# Minibinder variants against a C2 domain-containing protein

Our target was a C2 domain-containing protein from Pentapetalae.

Target sequence: MAGGVLEVTLVEAQGLKNMDFFVKMNTYVVIQYGNQKHTSNVAKGSGTKPIWNEKFTFNVEYPGGEDHKYMLWFRIMDTQKLLDHDVVVGESKVYVKDVIALGTERGKAELRSAKHRVVLQDKTYAGEISVALTFTLNS

Starting binder: GFWEMNYDVLDYLEKHDPERAEVLRNFIIRLEKKMEGLSPEEQEKLQKKVRKATEKHLPKDLEEARKEKGLQ

This is the structural model for those sequences.
Amino acid sequence: MAGGVLEVTLVEAQGLKNMDFFVKMNTYVVIQYGNQKHTSNVAKGSGTKPIWNEKFTFNVEYPGGEDHKYMLWFRIMDTQKLLDHDVVVGESKVYVKDVIALGTERGKAELRSAKHRVVLQDKTYAGEISVALTFTLNS
Amino acid sequence: GFWEMNYDVLDYLEKHDPERAEVLRNFIIRLEKKMEGLSPEEQEKLQKKVRKATEKHLPKDLEEARKEKGLQ
Repeated sequence: MAGGVLEVTLVEAQGLKNMDFFVKMNTYVVIQYGNQKHTSNVAKGSGTKPIWNEKFTFNVEYPGGEDHKYMLWFRIMDTQKLLDHDVVVGESKVYVKDVIALGTERGKAELRSAKHRVVLQDKTYAGEISVALTFTLNS
Repeated sequence: GFWEMNYDVLDYLEKHDPERAEVLRNFIIRLEKKMEGLSPEEQEKLQKKVRKATEKHLPKDLEEARKEKGLQ
């Protein structure tokens, strides 16, 4: 059993479904790995192509238990200024077992920025989110 | 009135830009639900904010909707 740090670089999204009629969306992302959660800054007025360029770290155990899914869960939220109510724009689930396993073997593994599908609750395609991943094994 | 303006724009968009019409329809649904929880004074304030947003961001759509209805 090994421990390490998974660094998630949240770069940008594109092609998001617009949830606001009068103004451009103000989007942020909630990123969850197991019971660990981070929230990005709001990309104000960015509409359907927000840019965040933020990094987040998660503590990782490998191998994990039966319940561990090795999953990053991205929930893209829109802050609706006129209605003072946050709306879910979409979600993306990114499975990270392979980068963790490789990084455990080699001390470090990187996956360059790649697009991951964003879907609505009914799984309808709603754009992409660009994420880079780096796993570093603890000493 | 306020609701007439929003539904006039929606009617126009449903004929001319169905994708935008869907977005507006969903906004109207959320707005109606929000209004149910507000006092009459709060409702009037929110109506003014939405009217200003329509005039600021959609002056062309509002103008075309009014022309189609024979309104100013």

Nothing here was measured at the bench: every structure and every effect on binding was predicted by a model.

## The middle of helix 2 and its neighbours

We began with two edits together, phenylalanine 27 to serine in helix 2 and leucine 58 to arginine in the loop after helix 3. Compared with the start, this binder showed a gain in predicted affinity. Phe27 had rested against target Phe22, Leu82 and Leu83. Serine gave up the leucines but hydrogen-bonded to target Asp20 and the backbone of target Phe21. Arg58 also bonded to that backbone, whereas Leu58 had offered only nonpolar contact with the two target phenylalanines. The pair became the current lead, though this comparison could not divide the credit.

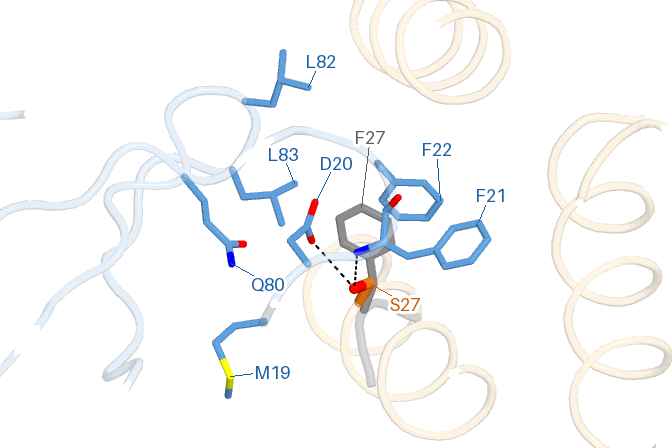
Phenylalanine 27 to serine, with the old side chain gray, the new one orange, and target residues including Asp20, Phe21 and Phe22 blue. Only one of the repeated predictions is pictured each time, with dashes for its possible hydrogen bonds; a bond that most other predictions lack is treated as absent in the text.

Next we turned serine 27 back to phenylalanine, and the outcome was a predicted loss of binding. The ring regained target Leu82 and Leu83, but serine's hydrogen bonds went, as did a salt bridge from binder Arg30 to target Asp20. In this setting the polar contacts seemed to be worth more, and Ser27 stayed.

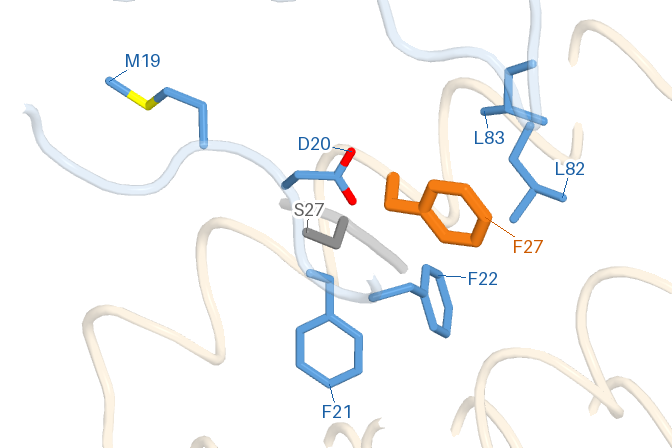
Serine 27 to phenylalanine, near target Asp20, Phe21, Phe22, Leu82 and Leu83.

With threonine 54 to tyrosine, in helix 3, the modelled affinity probably rose above the current lead's. Threonine had only grazed target Phe21 and Phe22, while tyrosine lay against both, suggesting that an aromatic ring filled the space better. Binder Val50 and His57 also gained contacts, although Ser27 lost its bond to the target backbone. We carried Tyr54 forward.

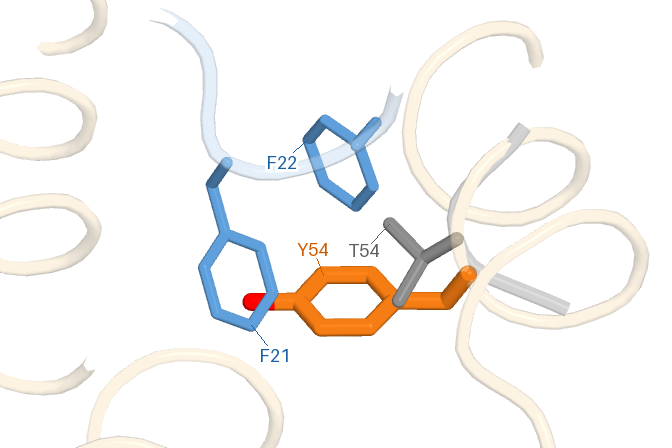
Threonine 54 to tyrosine beside target Phe21 and Phe22, with the old binder laid onto the new pose.

Then came serine 27 to phenylalanine again, and this time the prediction was that it might well bind more tightly than the current lead. With Tyr54 present, serine had merely brushed target Met19 and Phe21. Phenylalanine reached target Phe22, Leu82 and Leu83, while binder Arg30 gained a hydrogen bond to target Gln80 and binder Leu46 met target Leu83. Why the reversal? Presumably serine now had little left to lose. Phe27 joined Tyr54 and Arg58 in the current lead.

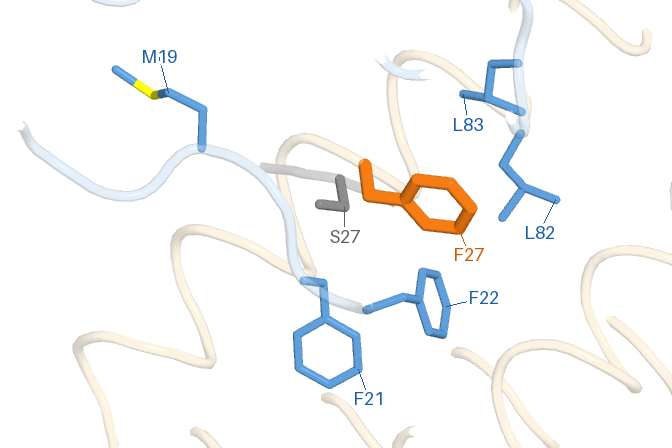
Serine 27 to phenylalanine, with target Met19, Phe21, Phe22, Leu82 and Leu83.

In comparison to that lead, the binder carrying alanine 53 to methionine showed essentially no change in computed affinity. This helix 3 alanine already touched target Phe22, and methionine extended to target Leu82 as well. The extra reach apparently bought little, so we kept alanine.

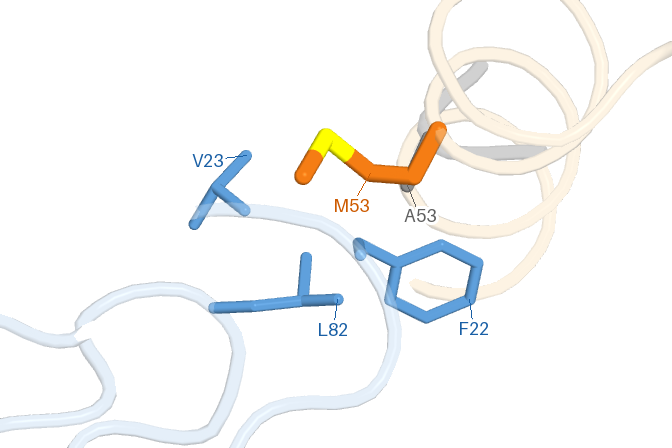
Alanine 53 to methionine, with target Phe22, Val23 and Leu82.

The outcome of phenylalanine 27 to methionine was a loss of predicted binding. Methionine held on to target Phe22 but missed Leu82 and Leu83, and binder Arg30 lost its bond to target Gln80. A flexible hydrophobic chain seemed unable to span the two target loops as the broad ring had. Phe27 remained.

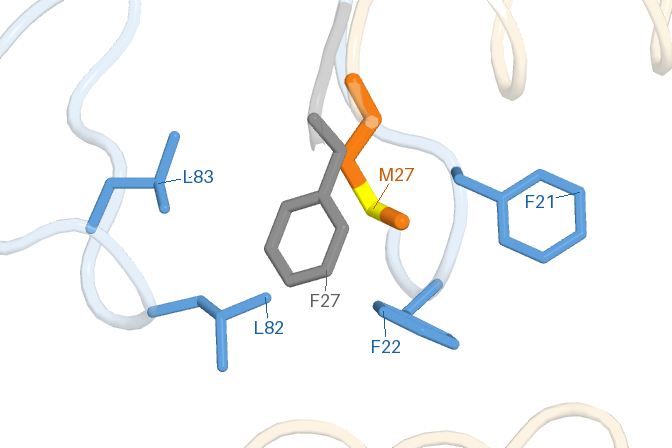
Phenylalanine 27 to methionine, with target Phe21, Phe22, Leu82 and Leu83.

The next design combined leucine 46 to asparagine with tyrosine 54 to asparagine, both in helix 3, and its expected affinity sank far below the current lead's. Leu46 had covered target Leu83, and Tyr54 the two target phenylalanines. This binder could not be placed reliably on the target, so we had no new contacts to read. Small polar amides plausibly made poor partners for those greasy surfaces, but neither edit could be blamed separately. We kept neither.

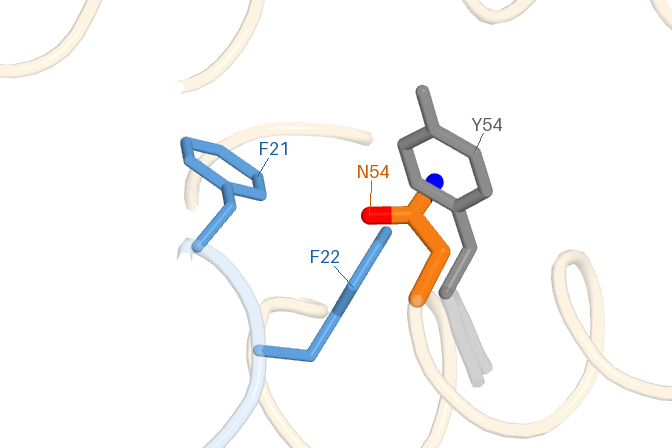
Tyrosine 54 to asparagine, with target Phe21 and Phe22.

## The loop after helix 3

Taken alone, arginine 58 to lysine gave a variant predicted to bind about as tightly as the current lead. Like arginine, lysine hydrogen-bonded to the backbone of target Phe21 and leaned against target Phe21 and Phe22. Both side chains carry a donor at the end of a long stalk, which likely made them interchangeable. Arg58 stayed.

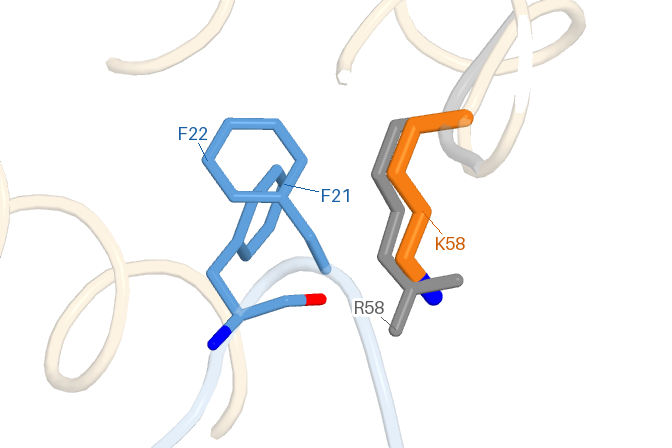
Arginine 58 to lysine, with target Phe21 and Phe22.

Against the current lead, the binder carrying valine 9 to isoleucine and arginine 58 to glutamine showed no real change in modelled affinity. In helix 1, Val9 had scarcely reached target Phe21, and isoleucine made no lasting contact. Gln58 let go of target Phe22 but preserved both the contact with Phe21 and the bond to its backbone. That hinted that a positive charge was dispensable here, though the edits came together. Neither was adopted.

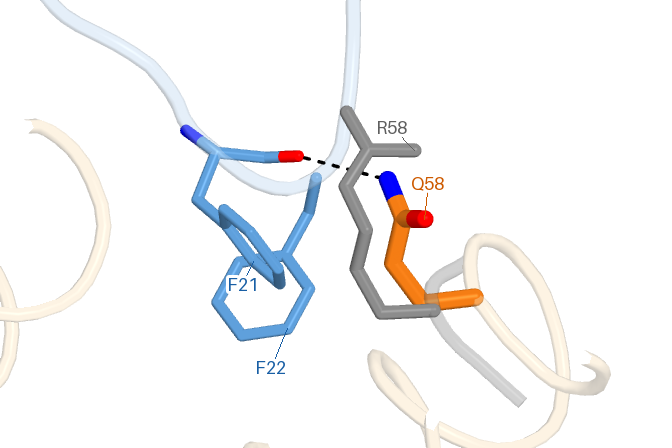
Arginine 58 to glutamine, with target Phe21 and Phe22.

What about arginine 58 to phenylalanine? The computed outcome was a loss of binding. The ring still met both target phenylalanines, but it had no donor for the backbone of target Phe21. Since lysine and glutamine had each preserved that hydrogen bond, its absence was the likeliest explanation. We retained arginine.

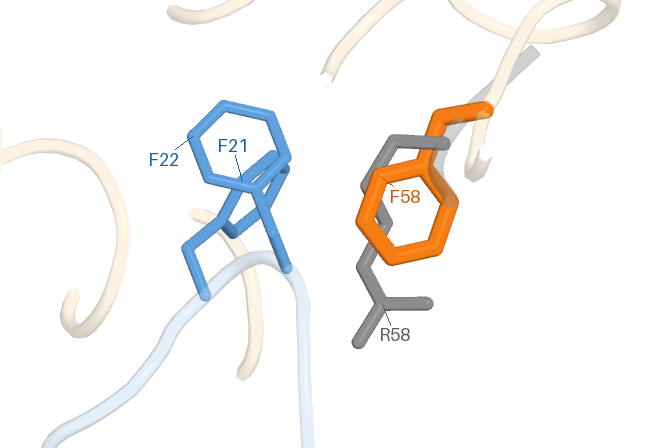
Arginine 58 to phenylalanine, with target Phe21 and Phe22.

## Along the helices and around the target's loops

With valine 23 to isoleucine, in the binder's helix 2, predicted affinity probably stayed level with the current lead. Valine had sat against target Met19, Asp20 and Phe21, and isoleucine traded Met19 for Asn18. Either branched side chain seemed able to cover this stretch of loop, and we stayed with valine.

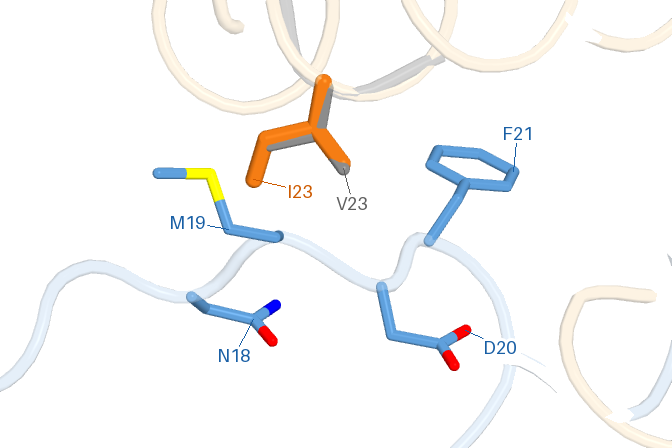
Binder valine 23 to isoleucine, with target Asn18, Met19, Asp20 and Phe21.

On its own, glutamate 32 to lysine gave a design that might well bind as tightly as the current lead, according to the model. Neither side chain at this helix 2 position engaged the target consistently, which was presumably why reversing the charge mattered so little. Glu32 was left in place.

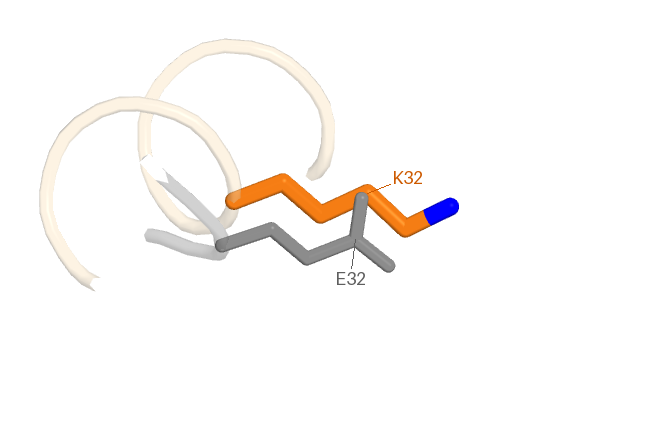
Glutamate 32 to lysine, with no target residue close enough to be drawn.

Compared with the current lead, the binder carrying tyrosine 54 to alanine and arginine 58 to leucine showed a large loss of predicted affinity. Ala54 touched target Phe22 but no longer Phe21. Leu58 met both rings without making the backbone hydrogen bond, and binder Arg30 lost its bond to target Gln80. Removing aromatic packing and polar anchoring together probably loosened the hold on this loop, although we could not say how much each edit cost. Both were set aside.

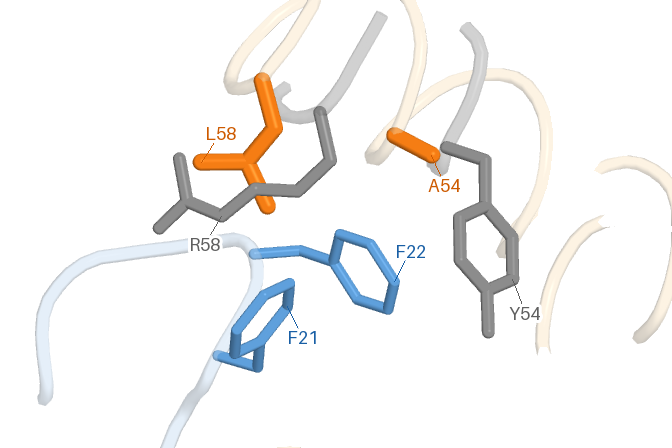
Tyrosine 54 to alanine and arginine 58 to leucine, with target Phe21 and Phe22.

The outcome of glutamate 22 to aspartate, in helix 2, was no real change in computed binding. Glutamate had lacked a stable partner on the target, whereas aspartate formed a salt bridge with target Lys17. Exposed charge pairs often yield little because water competes for them, and that may have applied here. We did not take it forward.

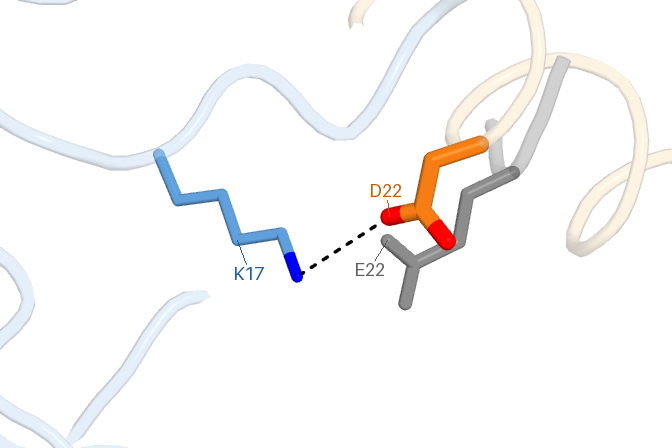
Binder glutamate 22 to aspartate, with target Lys17.

For binder valine 23 to proline, the modelled affinity probably fell below the current lead's. Proline kept target Phe21 but lost Met19 and Asp20, and the bond from binder Arg30 to target Gln80 disappeared. Unlike valine or isoleucine, proline lacks the backbone amide hydrogen that helps hold a helix together, so it may also have disturbed helix 2. Valine stayed.

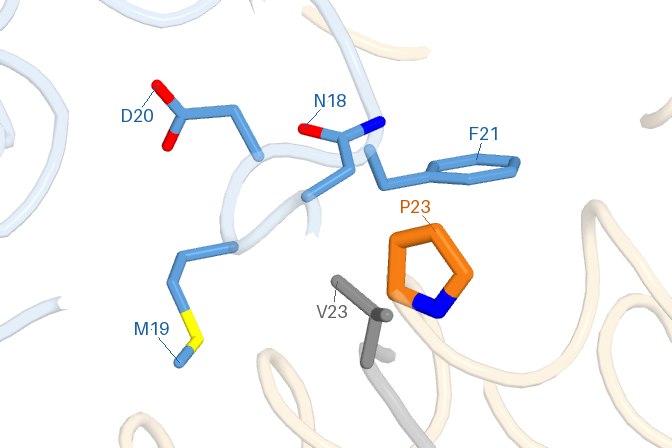
Binder valine 23 to proline, with target Asn18, Met19, Asp20 and Phe21.

By itself, alanine 53 to glutamate produced a variant expected to bind about as tightly as the current lead. Like methionine before it, glutamate kept alanine's contact with target Phe22 and added Leu82. Small, hydrophobic and charged side chains had thus fared alike, suggesting a tolerant position, and alanine remained.

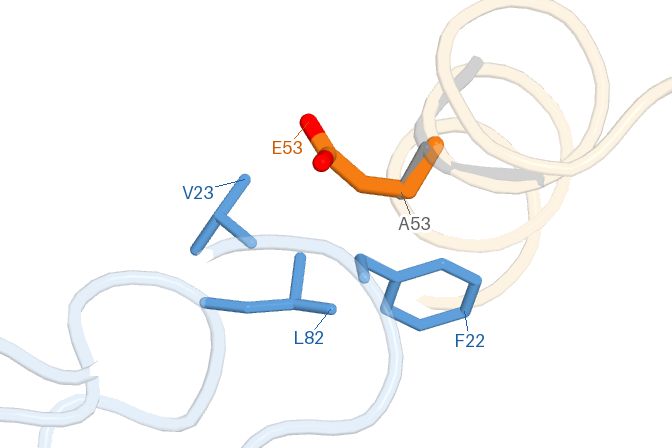
Alanine 53 to glutamate, with target Phe22, Val23 and Leu82.

Relative to the current lead, the binder carrying histidine 57 to arginine showed no appreciable change in predicted affinity. From helix 3, either residue rested on the target's Phe22 and Val23. The longer, charged side chain apparently did the same job, so we kept histidine.

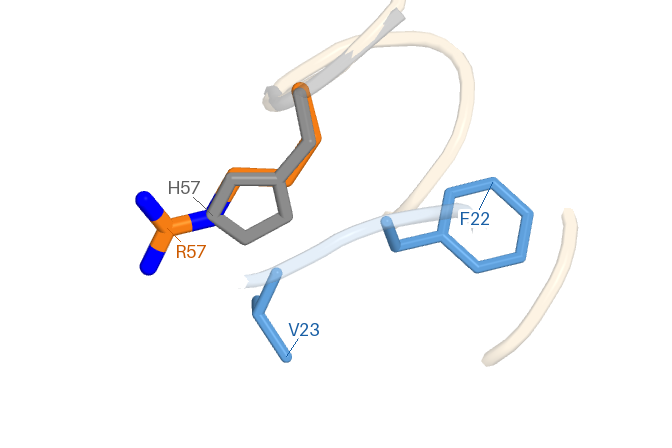
Histidine 57 to arginine, with target Phe22 and Val23.

## The interface as a whole

The best design overall was the lead that combined Phe27, Tyr54 and Arg58, and its predicted binding was far better than the start's. Because position 27 had returned to phenylalanine, its net edits were threonine 54 to tyrosine and leucine 58 to arginine.

Final binder: GFWEMNYDVLDYLEKHDPERAEVLRNFIIRLEKKMEGLSPEEQEKLQKKVRKAYEKHRPKDLEEARKEKGLQ

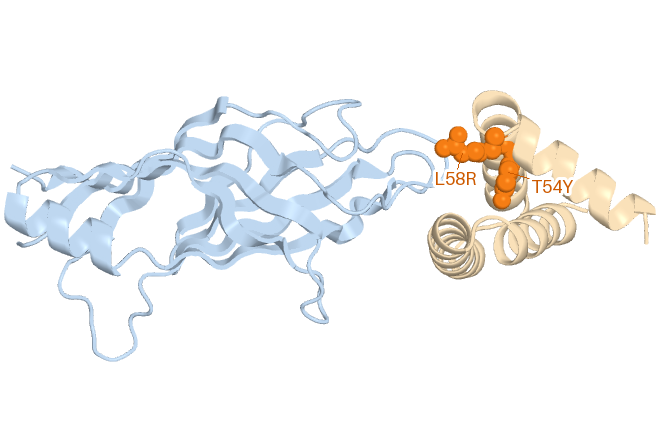
The whole final complex, with the target pale blue, the binder pale orange, and side chains that differ from the start as orange spheres.

So what did this target want? The predictions favored a binder that enclosed target Phe21 and Phe22 while reaching across to target Leu82 and Leu83. That meant an aromatic tyrosine at binder position 54 and, alongside it, a phenylalanine at 27 to span both loops. Serine was preferred at 27 only while 54 was threonine. At 58, they favored a long side chain able to donate a hydrogen bond to the target backbone: arginine, lysine or probably glutamine.

Around that core, the favored binder had valine or isoleucine at 23, Leu13 and Leu24 against target Phe21, and Leu46 and Val50 against the target leucines. Binder Arg30 hydrogen-bonded to target Gln80, and binder Lys34 to the backbone of target Leu83. Binder positions 22, 32, 53 and 57 tolerated the edits tried, with no predicted benefit from added contacts.

The predictions argued against proline at binder position 23, methionine at 27 and a side chain without a donor at 58. Above all, they disfavored giving up the ring at 54 together with either Leu46 or the hydrogen bond from 58.